# Editing a minibinder against a Kitasatospora C40 peptidase

The starting design was a helical minibinder of 89 residues, and its target was a C40 family peptidase from Kitasatospora, possibly a single domain of it. Every structure and binding outcome here was computed, not measured.

Target sequence: ASRSDGRTGLKGGSGGGGSKAAGGAGATSGSYAAAAVAAAEAQEGKPYVRGGNGPDSFDCSGLMVWAYAKAGISLPRTSEEQASAGTDIGTDISNARPGDLIIYFNDAHHVGMYVGGGQIIHAPRPGKSVQYLDATLMPISAIIRI

Starting design: MTDAELFRAYFTDREWDVLRRSILEYGEEEGYSPERSRAIVLELGRRVAENARASGRDAEPLEGTREERNLLAFMEDPENLRDLFRELQ

A model of the two together, with the target as the first chain:
């Protein structure tokens, strides 16, 4: 099947519009990731609310659903389900790429989106807001590439 | 590099003190052994420092940055500490 390659903004400079769309899922996995990252980062400062899935408030997995929906990809609603929603990259943060879901704790009860530079963006808990955090402060149980 | 050298390169004295005291005080209050609490201090310290190094972040933390504020807020929240102690047990 053919599809438009939405991969833009990875590096400014040359490269204009002539996209080389590849049909394989692996070949296009990064293009929507940049859109998801941008969508998640735009939510910084919005409050955590249990069950929140945007636009005004989020819980941890609801932020992931919201962000990837803006990139045209439907994720399962809970962090536990998100822990198996893509390719398991393992737990080594040095292999993470922007857009990867970082699943935390053995029971997968928390999730954030990797944004590069060793950081995630996430909605942490009631009383807090969507914010950046060092990706390794909580124990990683899986890194999932959508 | 020793743990001590690593931690000095990537934490301010204040950040390190908050991390260490928060974990040790929580562990004592909740009945964990001092040895377990110290192991958690070292493990988290190493994770954050190694992540900073691998990410190319300079070993010159900026006081007042959003990253520092978020780290300190994380360590001062007992719900975060409860989850960490449960997971590493």
């Amino acid at each position: 099947a053919s599809r438009s390659d939405g991969r833009t903004g990875l590096k400014g400079g040359s490269g204009g519009g002539g996209s080389k769309a590849a049909g394989g899922a692996g070949a296009t996995s990064g293009s929507y990731a940049a859109a998801a990252v941008a969508a998640a980062e735009a939510q910084e400062g919005k409050p955590y609310v249990r069950g929140g899935n945007g636009p005004d408030s989020f819980d941890c997995s609801g932020l992931m659903v919201w962000a990837y929906a803006k990139a045209g990809i439907s994720l399962p609603r809970t962090s536990e389900e998100q822990a198996s929603a893509g390719t398991d990259i393992g737990t080594d943060i040095s292999n993470a790429r922007p857009g990867d879901l970082i699943i935390y704790f053995n029971d997968a009860h928390h999730v954030g989106m990797y944004v590069g530079g060793g950081q995630i963006i996430h909605a942490p808990r009631p009383g807090k807001s969507v914010q950046y955090l060092d990706a390794t402060l909580m124990p990683i149980s899986a890194i999932i590439r959508i | 590099m020793t743990d001590a050298e690593l931690f000095r390169a990537y934490f301010t004295d204040r950040e390190w003190d908050v991390l260490r005291r928060s974990i040790l005080e929580y562990g004592e209050e909740e009945g964990y052994s001092p040895e377990r609490s110290r192991a958690i201090v070292l493990e988290l310290g190493r994770r954050v420092a190694e992540n900073a190094r691998a990410s190319g972040r300079d070993a010159e933390p900026l006081e007042g940055t959003r990253e520092e504020r978020n780290l300190l807020a994380f360590m001062e929240d007992p719900e975060n500490l409860r989850d960490l102690f449960r997971e590493l047990q």

The binder rested on the target through helices 3, 4 and 5. Its L44, V48, L71 and F74 gathered around target L137, a hydrophobic loop residue. Along helix 3, binder R47, N51 and S55 made hydrogen bonds, while from helix 4, R66 paired with target E44. Helix 5 and the loop before it presented polar and acidic side chains to target F105, N106 and R125. Each candidate added binder edits to the working design, the best found up to that point.

## 1. R47M, N51Q, E87K

In helix 3, R47 hydrogen-bonded through its backbone to target T136 and lay against P139, while N51 bonded to target D134 and the G118 backbone. E87, in helix 5, contacted target F105 and N106. Computed binding went down sharply, and no reliable pose emerged. A longer amide at 51 or the reversed charge at 87 may have upset the polar contacts.

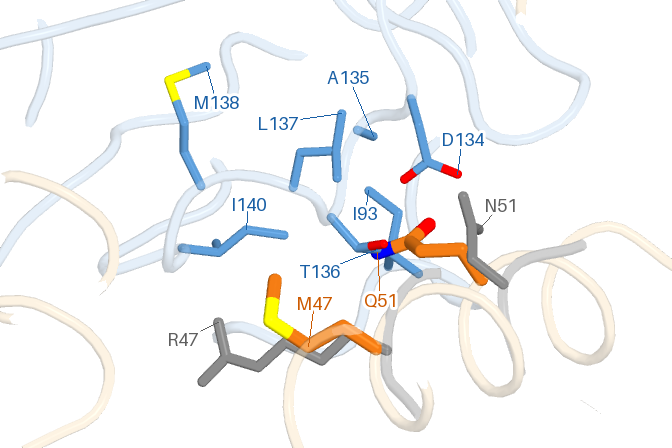
N51Q and R47M laid onto the earlier pose near target D134, T136 and L137, with old side chains gray, new ones orange and target residues blue. In every panel, a dashed line is a polar contact in that particular model; some don't hold up in repeat predictions, and the text doesn't count them.

## 2. R47W, S55T, D83V

R47 bordered target T136 and P139, S55 in helix 3 bonded to the backbone of target G118, and D83 in helix 5 touched target F105. The candidate ranked far lower. Its placement was too uncertain to read contacts from, though a bulky tryptophan beside the target loop was one possible cause.

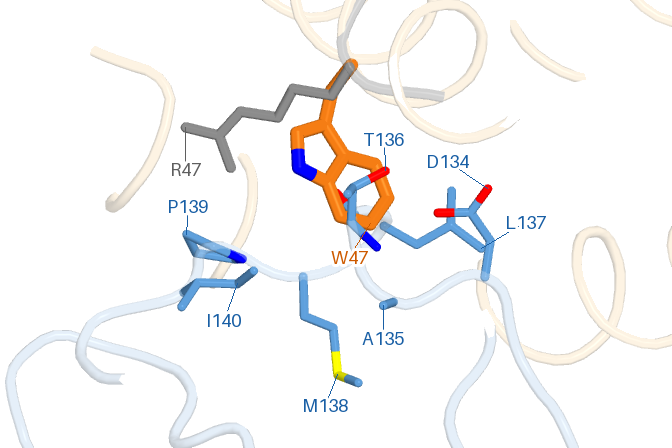
R47W laid onto the earlier pose beside target T136, L137 and P139.

## 3. R38E, S55T, L71F

R38, in helix 3, had no lasting target contact. S55 sat against target G117 and bonded to G118, and L71 in helix 4 touched target L137. Predicted affinity rose greatly, and this candidate became the working design.

T55 gave up the hydrogen bond but lay against both target glycines, F71 stayed on target L137, and E38 remained clear of the interface. Binder R47 gained a bond to the target T136 backbone. The larger ring at 71 plausibly filled out the hydrophobic cluster, although no edit was tested alone.

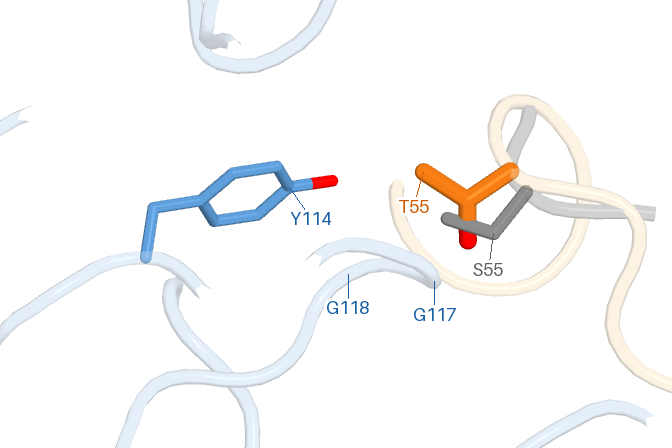
S55T beside target Y114, G117 and G118.

## 4. A52R, P61S, M75I

Neither A52 in helix 3 nor P61 in the following loop held a target contact, and M75 in helix 4 only grazed target L137. The modelled interaction got stronger, so these edits joined the working design.

R52 just reached target D134, while S61 and I75 made no lasting contact. Binder R57 now lay against target G118, T55 left that glycine, and binder E67 came close to the like-charged target D134. Extra positive charge near that aspartate may have helped, but the contacts did not clearly explain the gain.

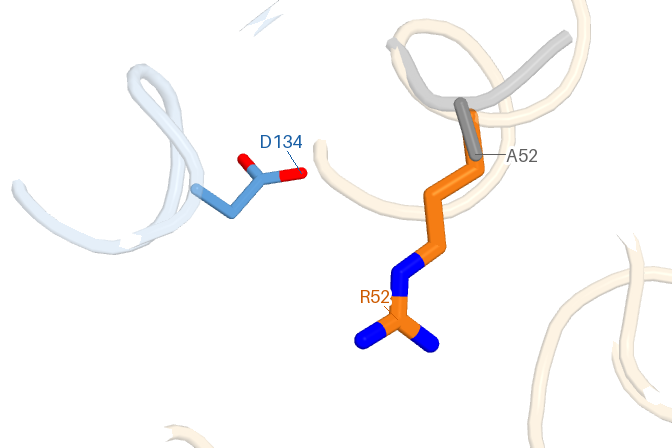
A52R near target D134.

## 5. L44W, R47L, F71Y

Binder L44 in helix 3 and F71 both touched target L137, and R47 bonded to the backbones of target T136 and L137. Predicted affinity decreased steeply.

W44 and Y71 still met target L137, with W44 also bonding to its backbone. L47, unable to donate side-chain hydrogen bonds, only brushed target T136, and binder R57 lost its bond to target G118. Lost polar contacts or crowding around the target leucine could have been responsible.

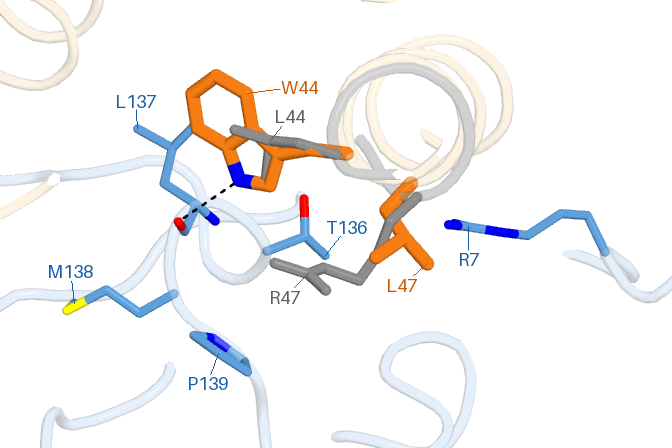
R47L and L44W around target T136, L137 and P139.

## 6. N51W, D83N, E87I

N51 bridged target G118 and D134. D83 now had a hydrogen bond to target H109 and a salt bridge with R125, and E87 bonded to target N106 while touching F105 and P139. This candidate ranked far below the working design and had no dependable pose. Replacing a compact amide with a large ring while removing both acids probably disrupted too much polar pairing.

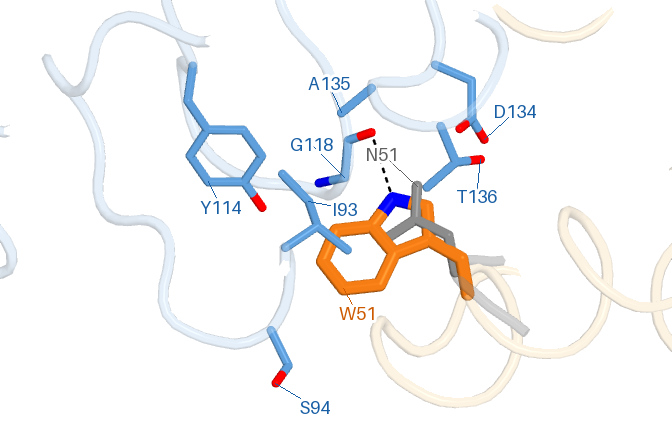
N51W among target I93, G118, D134 and T136.

## 7. R52N, E67D, F74E

R52 grazed target D134, and E67 in helix 4 sat near the same acid. F74, further along that helix, covered target L133, L137 and M138. Computed binding went down by a wide margin.

N52 still skimmed target D134, D67 paired with target R7, and E74 formed salt bridges with target R125 and K128. However, E74 lost target M138 and put a charge against L133 and L137, while binder R47 lost its bond to target L137. The new ion pairs apparently could not replace aromatic cover on a hydrophobic patch.

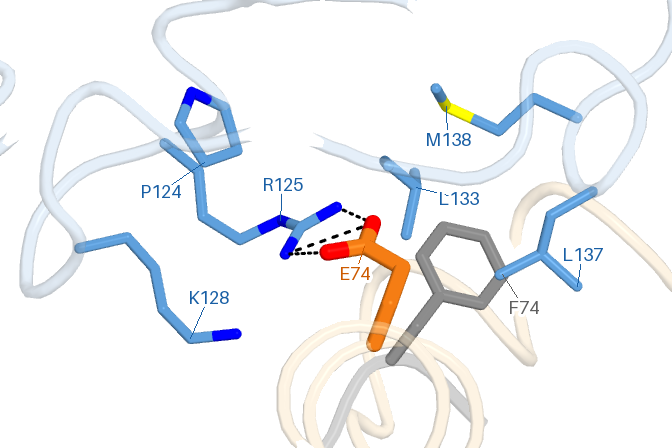
F74E among target R125, K128, L133, L137 and M138.

## 8. N51F, R66F, D83I

N51 bonded to target G118 and D134, R66 paired with target E44 and leaned on Y132, and D83 engaged target F105, H109 and R125. The modelled interaction got much weaker.

F51 touched target I93, Y114, G118 and T136 but made no hydrogen bonds. F66 left the target, and I83 kept only target F105. Nonpolar contact seemed a poor exchange for the lost hydrogen bonds and salt bridges.

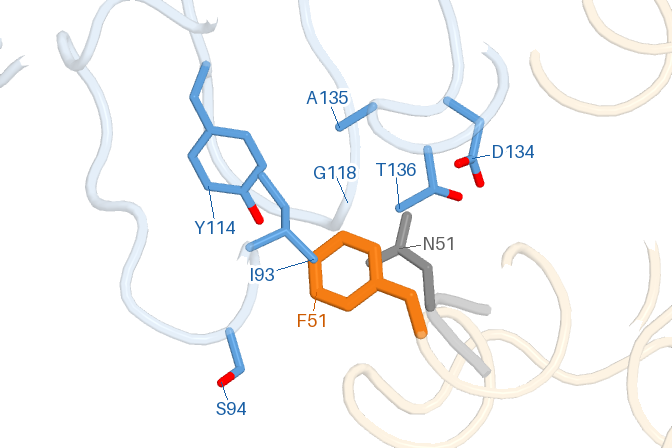
N51F beside target I93, Y114, G118 and T136.

## 9. R57K, F74L, N80A

R57, in the loop after helix 3, bonded to the backbones of target G117 and G118 and paired with D134. F74 covered the hydrophobic patch, and N80 in helix 5 bonded to target R125. Predicted affinity fell.

The pose shifted, and binder L44 lost target L137. K57 kept only the bond to target G117, L74 retained its partners, and A80 hardly reached target R125. Lysine probably could not span as many partners as arginine's broad guanidinium group, though the smaller side chains at 74 and 80 may also have mattered.

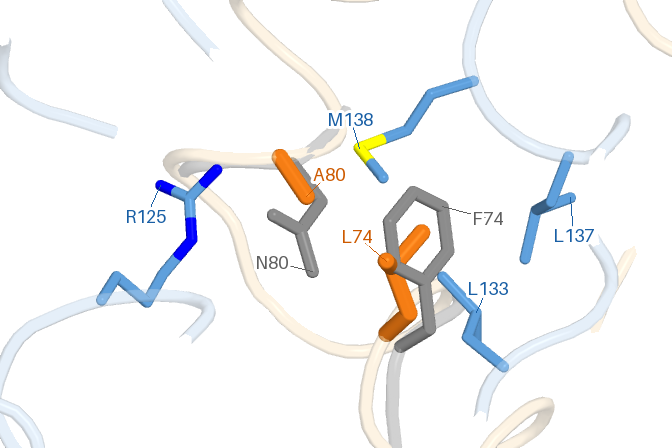
F74L and N80A near target R125, L133, L137 and M138.

## 10. R47H, R66A, E67Q

R47 bonded to the target backbone at T136 and L137, R66 contacted target E44 and Y132, and E67 lay near target D134. Computed binding stayed about level, and the working design was kept.

H47 bonded to target T136 only through its own backbone, and A66 made no lasting contact. Q67 touched target Q119, and binder R52 paired with target D134. Either both arginines were dispensable, or relief of the acid–acid repulsion offset their loss.

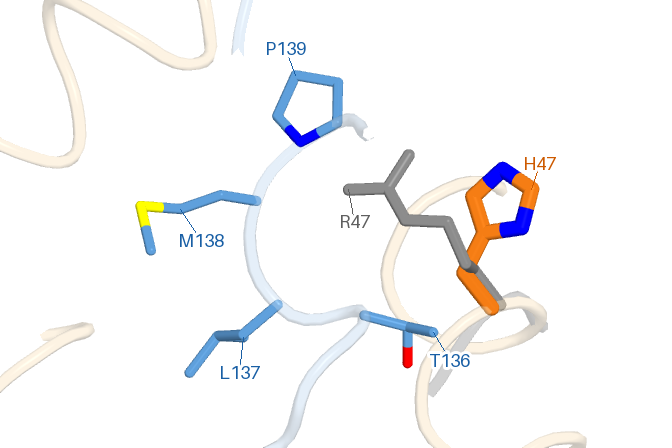
R47H beside target T136, L137, M138 and P139.

## 11. N51E, E79K, E87A

N51 bonded to target G118 and D134. In helix 5, E79 rested on target R125, and E87 engaged target F105, N106 and P139. The candidate ranked lower.

E51 touched target I93, G118 and T136 without hydrogen bonding, as might be expected of a carboxylate, which cannot donate as an amide does. A87 kept only target F105. K79 stayed against target R125, and binder R82 also approached it, so repulsion may have added to the cost.

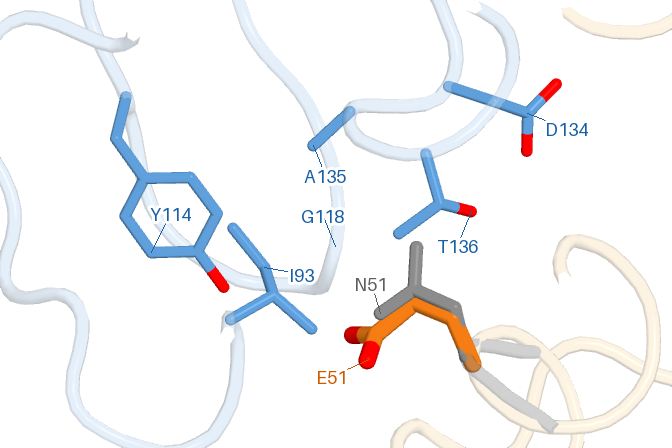
N51E among target I93, G118, D134 and T136.

## 12. R47Y, N51K, E67A

R47 held the backbone of target T136 and L137, N51 linked target G118 and D134, and E67 sat close to that aspartate. Predicted affinity fell a long way, and the binder could not be placed with confidence. Any benefit from removing the acid was presumably outweighed by the helix 3 changes.

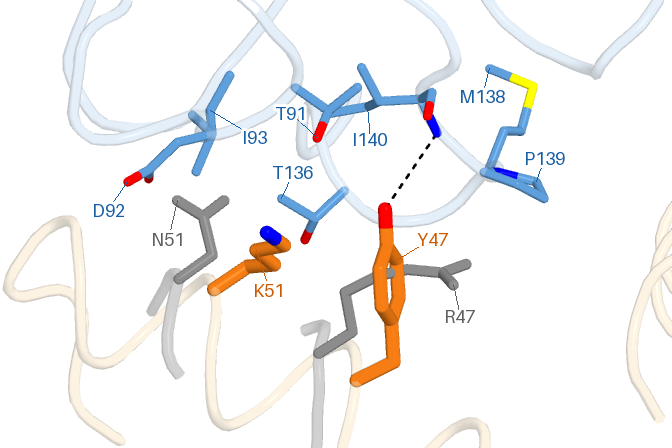
N51K and R47Y near target D92, I93, T136 and P139.

## 13. E29R, E43Q, T55H

E29 in helix 2 and E43 in helix 3 had no regular target partners, while T55 touched target G117. Predicted affinity was essentially unchanged, so the edits were not carried forward.

R29 and Q43 stayed off the target. H55 lay against target G117 and G118, while binder R57 lost its hold on target G118. One contact may simply have replaced another.

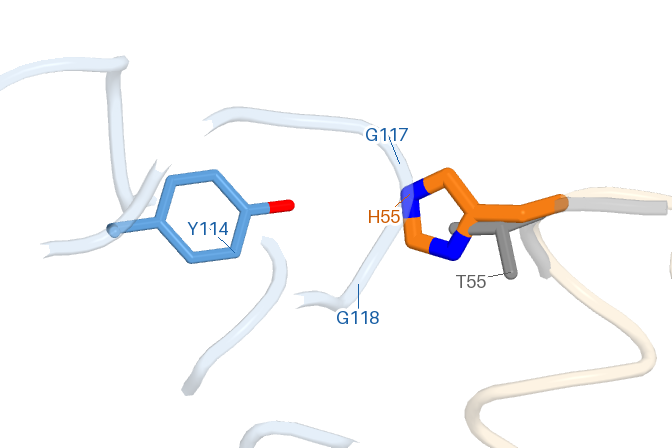
T55H beside target Y114, G117 and G118.

## 14. N51Y, R66W, N80E

N51 bonded to target G118 and D134, R66 met target E44 and Y132, and N80 bonded to target R125. The modelled interaction became far weaker.

Y51 bonded to target Y114 instead, and W66 spread across target G16, G17, K20, Q119 and Y132. E80 formed a salt bridge with target R125 as binder D77 lost its own. Since removing R66 had been tolerated in candidate 10, the lost N51 bonds were a likelier cause, though the new bulk could also have hurt.

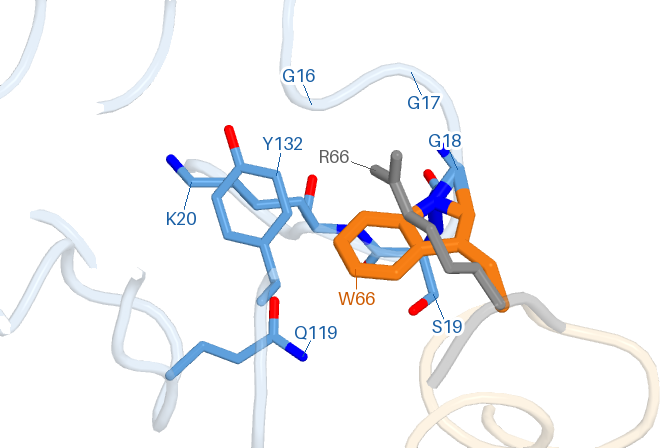
R66W near target G16, G17, K20, Q119 and Y132.

## 15. R47K, F74Y, E87K

R47 bonded to the backbone of target T136 and L137, F74 covered target L133, L137 and M138, and E87 bonded to target N106. Computed binding went down.

K47 kept only a bond from its own backbone to target T136, and Y74 preserved the hydrophobic contacts. K87 stayed on target F105 and paired with D107 but lost N106 and P139. The new salt bridge may not have repaid the missing hydrogen bonds, and the hydroxyl at 74 may have suited its nonpolar surroundings poorly.

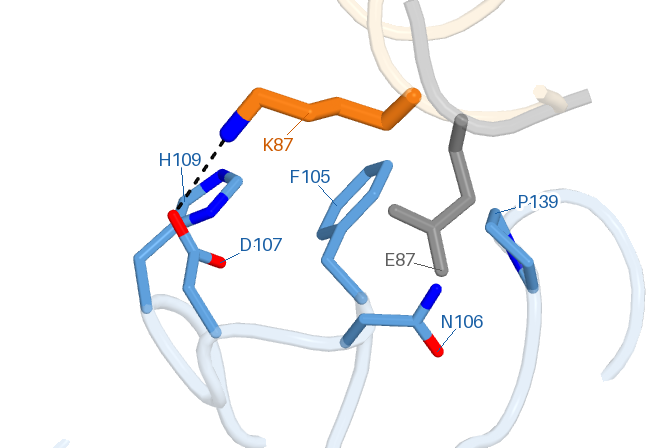
E87K among target F105, N106, D107 and P139.

## 16. L44A, N51R, N70A

L44 touched target L137, N51 bonded to target G118 and D134, and N70 in helix 4 bonded to the backbone of target Y132. The candidate ranked much lower, with no trustworthy pose. The alanines probably removed both hydrophobic cover and a backbone anchor, while arginine may have been too long for position 51.

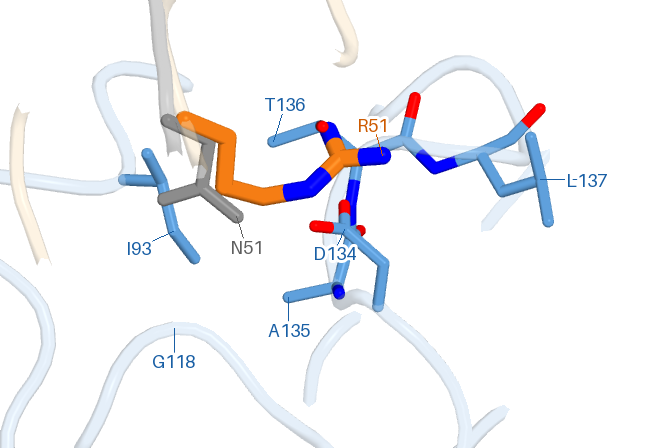
N51R laid onto the earlier pose near target G118, D134 and T136.

## The final design and what this target wants

The best design was candidate 4, which carried R38E, A52R, S55T, P61S, L71F and M75I. It ranked far higher than the start, and its predicted interface was confident.

Final sequence: MTDAELFRAYFTDREWDVLRRSILEYGEEEGYSPERSEAIVLELGRRVAENRRATGRDAESLEGTREERNFLAFIEDPENLRDLFRELQ

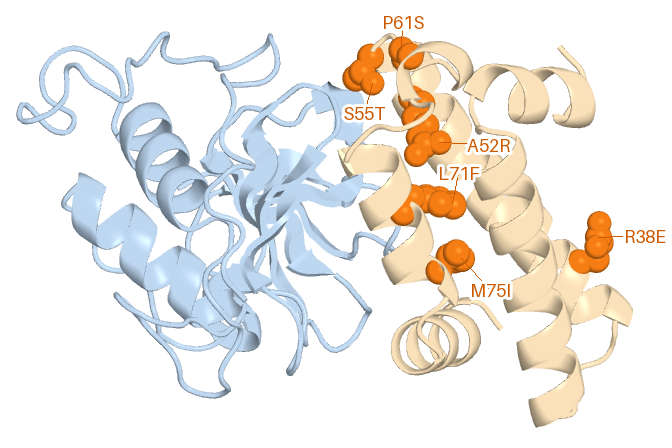
The final complex, with the target pale blue, the binder pale orange and side chains that differ from the start as orange spheres.

The predictions favored hydrophobic cover around target L137, supplied by binder L44, V48, F71 and F74, with F74 also reaching target L133 and M138. Around this core they favored polar anchors on the binder: N51 and R57 toward target G118 and D134, and N70 toward the target Y132 backbone. Binder D77, N80 and D83 offered acids and an amide to target R125, and E87 bonded to target N106.

Binder position 51 appeared to need a compact amide, since every candidate that replaced it ranked lower, as did every candidate that changed F74, D83 or E87. Those edits always came with others, so the individual preferences remained inferences. Positions 47, 55, 66 and 67 allowed some substitutions without a net predicted loss. The predictions argued against putting charge on the hydrophobic patch, stripping acids from helix 5, and trading hydrogen bonds for bulky rings, even rings that touched more of the target.